# Minibinder design against an Lrp/AsnC family regulator

The target was an Lrp/AsnC family transcriptional regulator from Actinomycetes.

Target sequence: MDELDAAIVRLLQSDARLSNRELARRIGVAPSTCLERVRLLRKHGVIRGFHADVDLDALRREVQALVTVRLRKHSRPSYEALKGTVSSWPEVLTLFVVSGDGDIVLHVAVQSPERLHAFLVDRLATRPEVDRFETSLIFQRVHNRVLDQLPEVS

Starting binder sequence: MSRRERNEILAKELKEELEEALREMGVKDYEIRAEVLEDYSIEIDVEIKGLSMIEGLEVMLKLLKLALKFVEKNGIAKDGFFNFRIIIEN

A model of the two together, with the target as the first chain:
Amino acid sequence: MDELDAAIVRLLQSDARLSNRELARRIGVAPSTCLERVRLLRKHGVIRGFHADVDLDALRREVQALVTVRLRKHSRPSYEALKGTVSSWPEVLTLFVVSGDGDIVLHVAVQSPERLHAFLVDRLATRPEVDRFETSLIFQRVHNRVLDQLPEVS
Amino acid sequence: MSRRERNEILAKELKEELEEALREMGVKDYEIRAEVLEDYSIEIDVEIKGLSMIEGLEVMLKLLKLALKFVEKNGIAKDGFFNFRIIIEN
Repeated sequence: MDELDAAIVRLLQSDARLSNRELARRIGVAPSTCLERVRLLRKHGVIRGFHADVDLDALRREVQALVTVRLRKHSRPSYEALKGTVSSWPEVLTLFVVSGDGDIVLHVAVQSPERLHAFLVDRLATRPEVDRFETSLIFQRVHNRVLDQLPEVS
Repeated sequence: MSRRERNEILAKELKEELEEALREMGVKDYEIRAEVLEDYSIEIDVEIKGLSMIEGLEVMLKLLKLALKFVEKNGIAKDGFFNFRIIIEN
């Protein structure tokens, strides 16, 4: 990704509603050049989409937790089955498949501790493949919206 | 009273409340670590063993409610100075 593409990606991460003319003006190119660069960044999957950043409390998601789940080693579902199942759970913001002491980590956000408990019972505790839970309450979350391309490592 | 001394008192108080709750629920096999780290954050880890998954989750709910009430009452964790984790293993 060249310096021009990096500048486009940085600006659109900061304000995805920039018009093409304003974006072109800020990076110092013709609007047609900017439009083609953005099209290619999207075509090649560098820019995957545009989304609103929403306050979780406004969505009545006032209790957040990371839930680490260890699965019994000979009972693990396929990644595709896991992904399909978890993507249907409105309580879950992010699923991580990890190495180490746990197999998956769920970032959940719900209305109350009672709703967190209900989520764990209803979605996870009934599964015979689940061996262990670890629940960590989240009190603070920092989300960096604007990410630069990191330097090459020699 | 220094910030560290206050947080050490808070960590000890929460640990004692968690232990009392576990005792009232009849939980025998548990371990609680409570400490104040170099950045003055309070770290509480509760490990519960020897219960069914469902029983463990009921215990977890009561401890989470207690911790959330404690955090609200004492005005802690708004800046990330409180870490609370519960581990359930059968």

Every structure and binding outcome here was computed, not measured in an experiment.

## Step 1: E89I

The binder's Glu89, at the end of strand 3, lay against the target's Arg132. Binding under E89I was predicted to be impaired, so the starting design remained the baseline. Ile89 made no lasting contact with the target. An acidic side chain probably suited this arginine-bearing patch better than a hydrocarbon did.

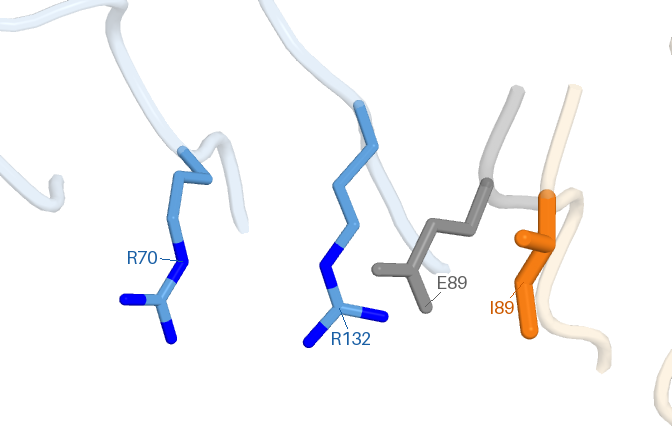
E89I near target Arg70 and Arg132, with the old side chain in gray, the new one in orange and target residues in blue. Here and below, any dashes link polar atoms that lie close in one sampled model; the text counts only contacts that most of the models share.

## Step 2: R85N

Arg85, on binder strand 3, touched the target's Glu134 and Ser136 and formed a salt bridge with Glu134. R85N made no appreciable difference to predicted complex formation and was not kept. Asn85 gave up the salt bridge but hydrogen-bonded to Ser136, so one polar interaction may have compensated for the other.

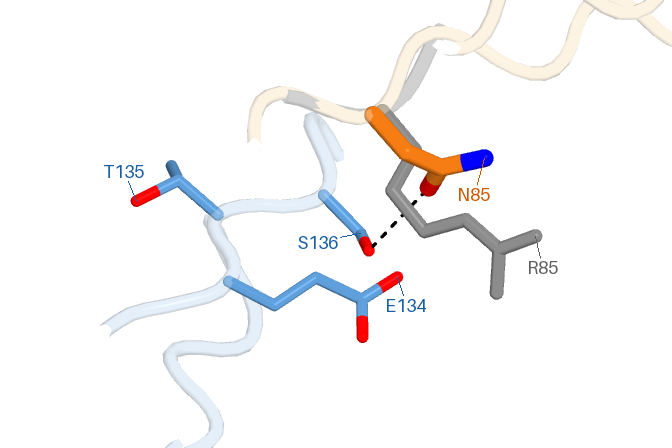
R85N with target Glu134, Thr135 and Ser136.

## Step 3: E89F

This swap put an aromatic ring in place of the binder's Glu89, the neighbor of target Arg132. E89F seemed to diminish predicted affinity and was dropped. Phe89 still rested on Arg132, so contact alone was not enough. Both hydrophobic replacements removed a negative charge, which was the likeliest shared cause.

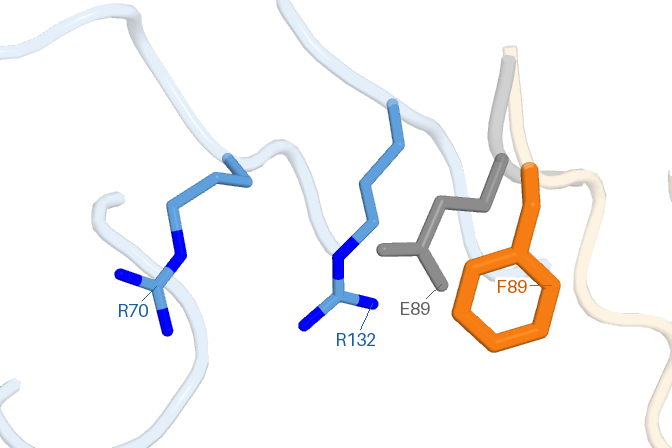
E89F with target Arg70 and Arg132.

## Step 4: M60S

Met60, in binder helix 2, reached the target's Leu120 and Thr135. M60S had a roughly neutral influence on predicted binding, and the baseline stayed. Ser60 had no steady hold on the target, while the binder's Met53 left Ala125 and picked up Asp131 and Arg132. The methionine's contacts at position 60 appeared dispensable, or were offset by that rearrangement.

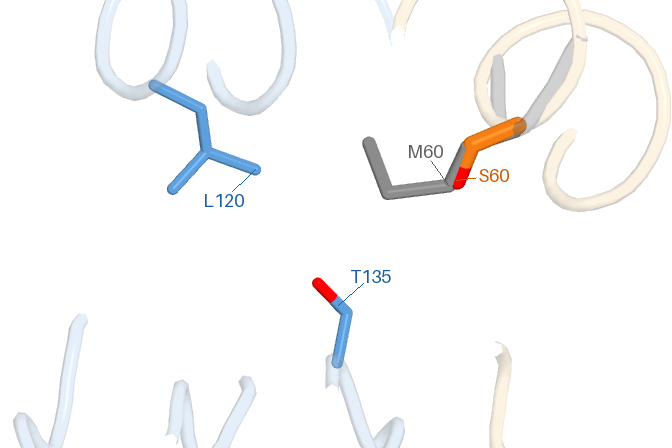
M60S with target Leu120 and Thr135.

## Step 5: V71W

Val71, further along binder helix 2, touched the target's Phe139. Predicted binding under V71W was about preserved, and the swap was not adopted. Trp71 met the same phenylalanine and found no new partner. This edge of the interface apparently had room for a large ring but did not reward it.

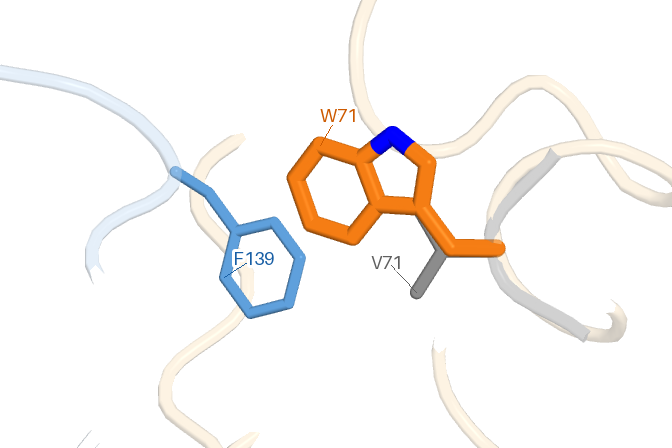
V71W with target Phe139.

## Step 6: I86L

Ile86, in binder strand 3, made a backbone-to-backbone hydrogen bond with the target's Thr135. The predicted consequence of I86L for complex formation was a large loss, and it was rejected. Leu86 kept the hydrogen bond, but the binder's Met60 lost touch with Thr135. That was unlikely to be the whole cause, given how well M60S was tolerated. Isoleucine branches at the beta carbon, which favors strand geometry, whereas leucine branches further out and may have disturbed nearby packing.

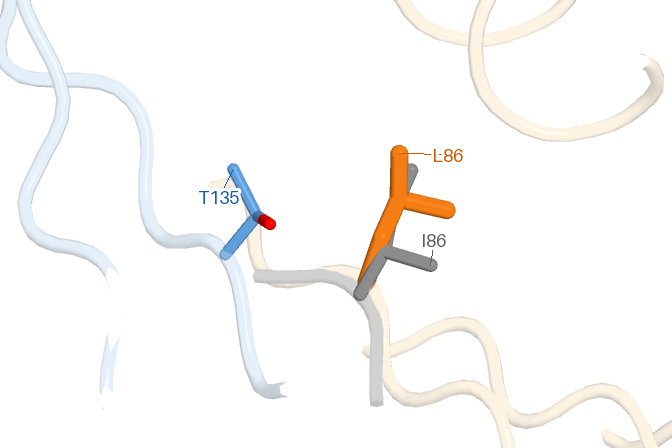
I86L with target Thr135.

## Step 7: F84W

The binder's Phe84, also in strand 3, paired its backbone with the target's Leu137 and packed against that residue. F84W appeared to lower predicted affinity and was discarded. Trp84 retained both interactions, but binder Met60 lost Thr135 and binder Val71 lost Phe139. The larger ring may have nudged helix 2 out of position.

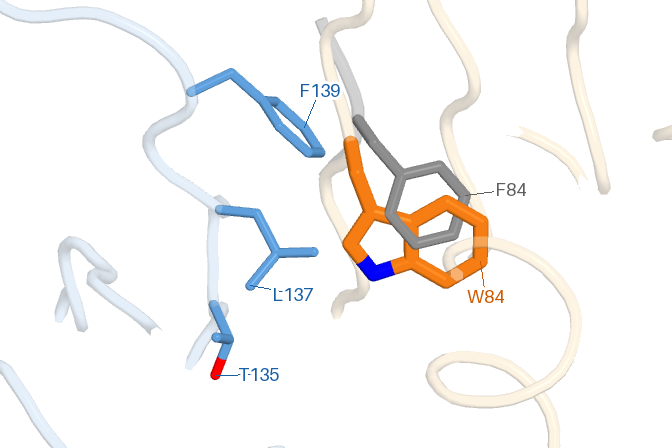
F84W with target Thr135, Leu137 and Phe139.

## Step 8: M60Y

Here tyrosine replaced the binder's Met60, which sat against target Leu120 and Thr135. M60Y strongly disfavored predicted binding and was not kept. The complex could not be modelled with confidence, so no new contacts could be assigned. Since serine was tolerated, a plausible reading was that the site could be underfilled but could not take a rigid, bulky ring.

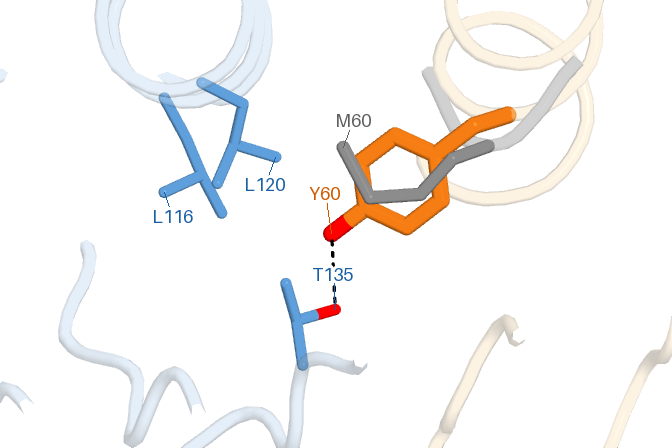
M60Y with target Leu116, Leu120 and Thr135.

## Step 9: L61I

Leu61, in binder helix 2, lay across Pro113, Glu114 and His117 of a target helix. Binding under L61I was predicted to be severely impaired, leaving the baseline unchanged. No reliable bound arrangement emerged. Isoleucine is the same size as leucine, but its beta branch is less comfortable in a helix and may have fitted this surface poorly.

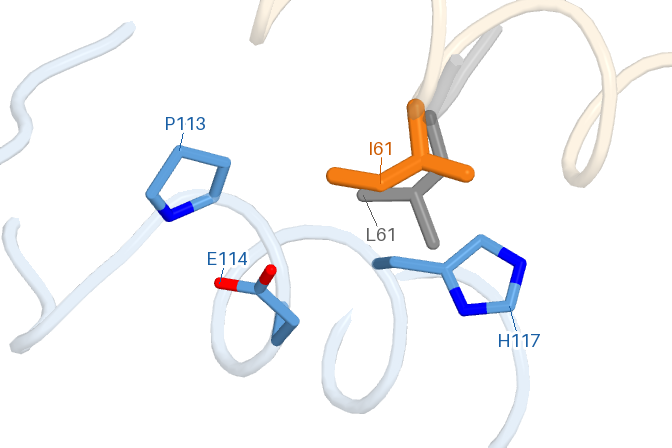
L61I with target Pro113, Glu114 and His117.

## Step 10: I86V

This swap shortened the binder's Ile86, the backbone partner of target Thr135, by one carbon. For predicted complex formation, I86V brought a gain, and it became the baseline. Val86 made the same hydrogen bond, so the contacts did not explain the improvement. Alongside I86L, the result suggested a tight position that preferred a compact, beta-branched side chain.

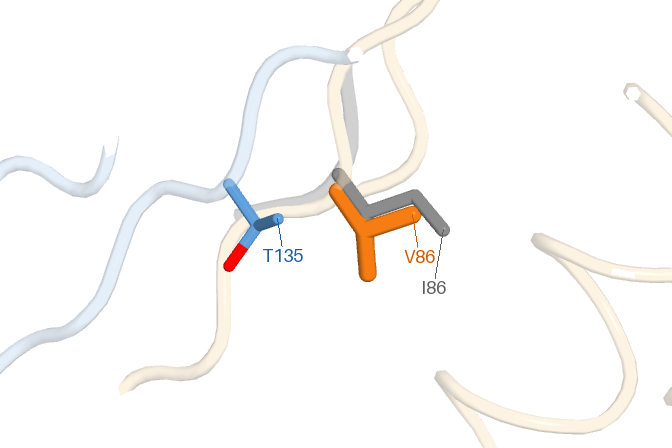
I86V with target Thr135.

## Step 11: L61P

On the I86V baseline, proline replaced the binder's Leu61, which covered target Pro113, Glu114 and His117. L61P seemed to cut predicted affinity sharply and was rejected. Pro61 touched the same residues, and new contacts even appeared: binder Leu57 hydrogen-bonded through its backbone to His117, Met60 met His117, and Leu64 met Pro113. Proline lacks the amide hydrogen that a helix needs, so these may have reflected distortion. Both replacements tried at position 61 were poorer helix formers than leucine.

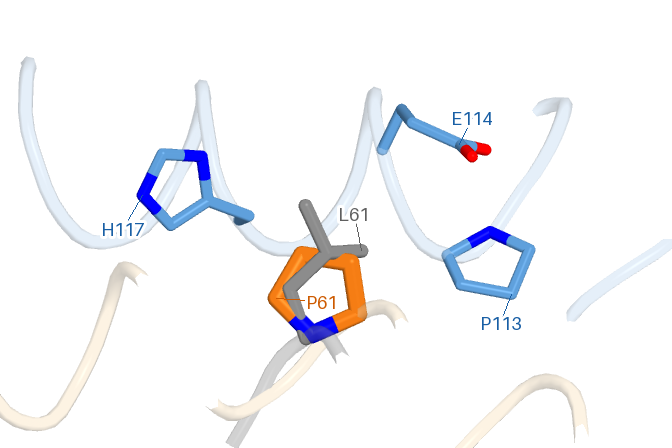
L61P with target Pro113, Glu114 and His117.

## Step 12: L57I

Leu57, in binder helix 2, nestled in a hydrophobic patch formed by the target's Leu120, Val121 and Phe133. L57I weighed heavily against predicted binding and was dropped. The model gave no trustworthy placement of the binder. As at position 61, moving the branch toward the backbone probably spoiled the fit or strained the helix, even though hydrophobicity was retained.

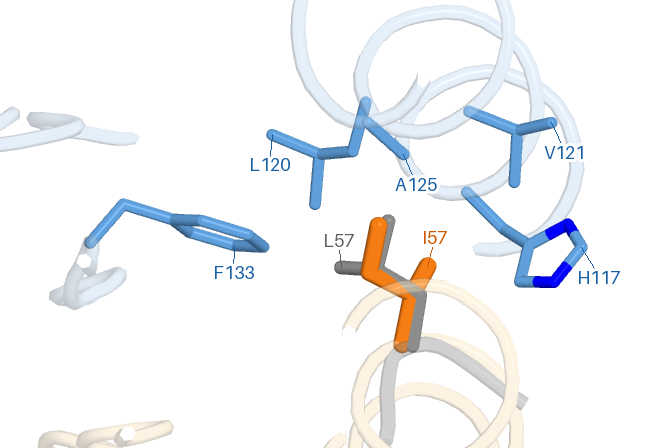
L57I with target His117, Leu120, Val121, Ala125 and Phe133.

## Step 13: I87H

In the baseline, Ile87 of binder strand 3 rested on the target's Arg132 and Glu134. Predicted binding under I87H was impaired, and the swap was not kept. His87 touched Glu134 and hydrogen-bonded to it, but no longer reached Arg132. The new bond apparently did not repay the loss of that packing and of a good strand-forming residue.

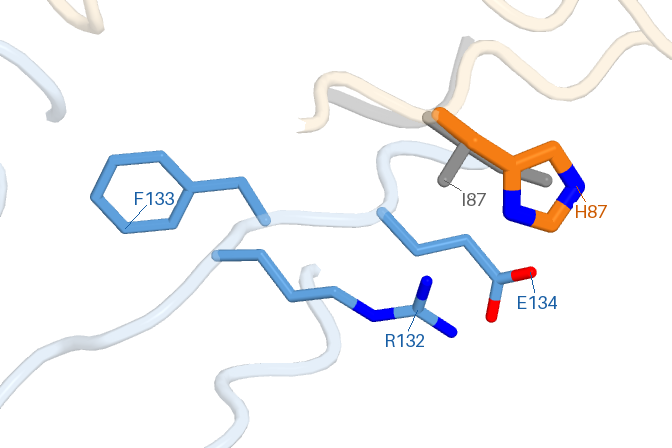
I87H with target Arg132, Phe133 and Glu134.

## Step 14: F82Q

The binder's Phe82, early in strand 3, contacted the target's Phe139. The computed effect of F82Q on complex formation was negligible, so the baseline stood. Gln82 made no persistent target contact, but the binder's Phe81 now met Phe139. The neighboring ring may have substituted for the one removed.

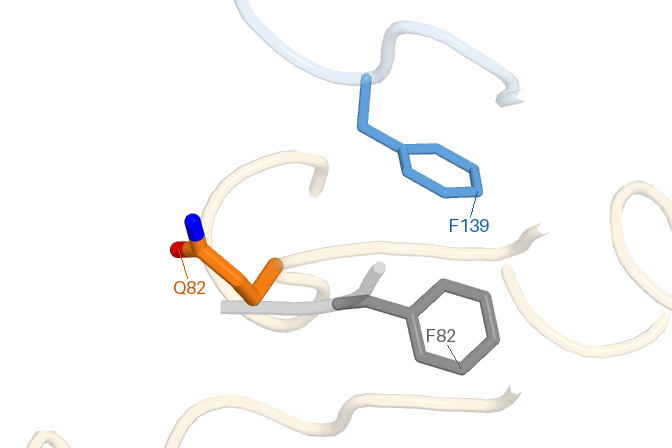
F82Q with target Phe139.

## Step 15: I88V

Ile88, in binder strand 3, was hydrogen-bonded backbone to backbone with the target's Phe133. I88V seemed to enhance predicted affinity and joined I86V in the baseline. Val88 kept that bond, and the binder's Glu89 gained a salt bridge with target Arg70. The smaller side chain may have let the end of the strand settle closer to the arginines, consistent with the earlier preference for glutamate at position 89.

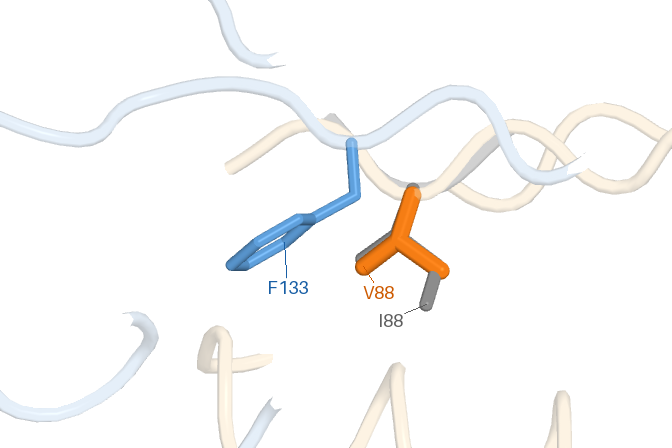
I88V with target Phe133.

## Step 16: A77L

Ala77, in a binder loop, touched the target's Phe139 in the new baseline. A77L had an essentially neutral influence on predicted binding and was not carried forward. Leu77 contacted the same ring and nothing further on the target. As with V71W, extra bulk around Phe139 appeared to add little.

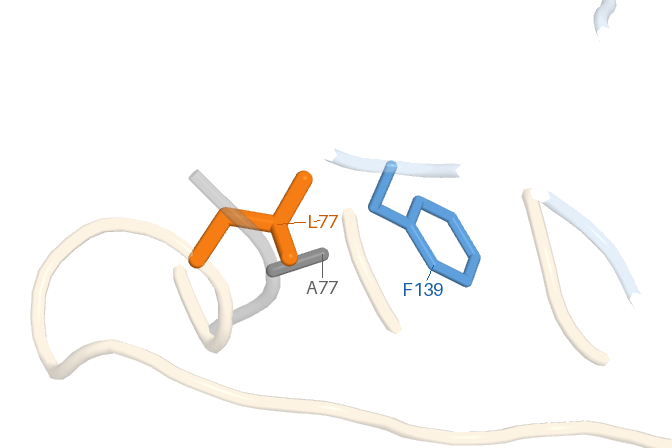
A77L with target Phe139.

## The resulting design

The best design was I86V+I88V, with a confidently modelled interface and far better predicted binding than the start.

Final binder sequence: MSRRERNEILAKELKEELEEALREMGVKDYEIRAEVLEDYSIEIDVEIKGLSMIEGLEVMLKLLKLALKFVEKNGIAKDGFFNFRVIVEN

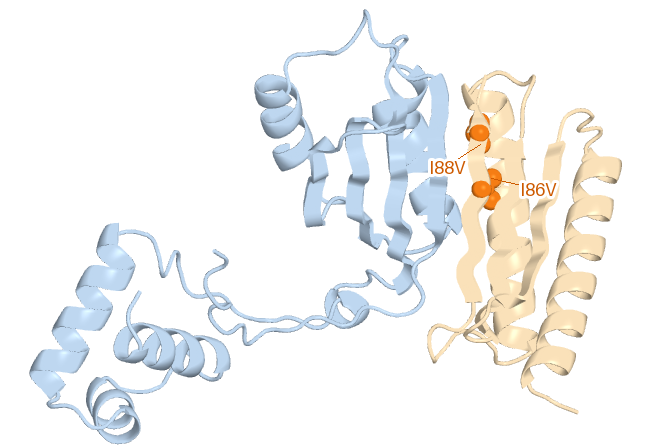
The final complex, with the target in pale blue, the binder in pale orange and the I86V+I88V side chains as orange spheres.

## What the predictions favored

The predictions favored a binder that paired a strand with the target and laid a helix alongside it. Binder positions 84, 86 and 88 supplied backbone hydrogen bonds to target Leu137, Thr135 and Phe133. Phenylalanine was preferred to tryptophan at 84, and compact, beta-branched valine did best at 86 and 88.

On the helix, the models favored leucine at binder positions 57 and 61, the first against target Leu120, Val121 and Phe133, the second against Pro113, Glu114 and His117. Binder Met53, Ile54, Leu64 and Leu68 extended the hydrophobic face, and Lys65 formed a salt bridge with target Glu114, although none of these was varied.

Near the end of the strand, the predictions favored isoleucine over histidine at binder position 87 and glutamate at 89. In the final model, Glu89 formed salt bridges with target Arg70 and Arg132, and binder Asn90 hydrogen-bonded to Arg72. Binder position 85 accepted either arginine or asparagine, and positions 71, 77 and 82 around target Phe139 tolerated their swaps without benefit.

The predictions argued most strongly against isoleucine at binder positions 57 or 61, proline at 61, tyrosine at 60 and leucine at 86, and also against hydrophobic replacements for Glu89. In the core, they favored side-chain shape and compatibility with the backbone over added bulk.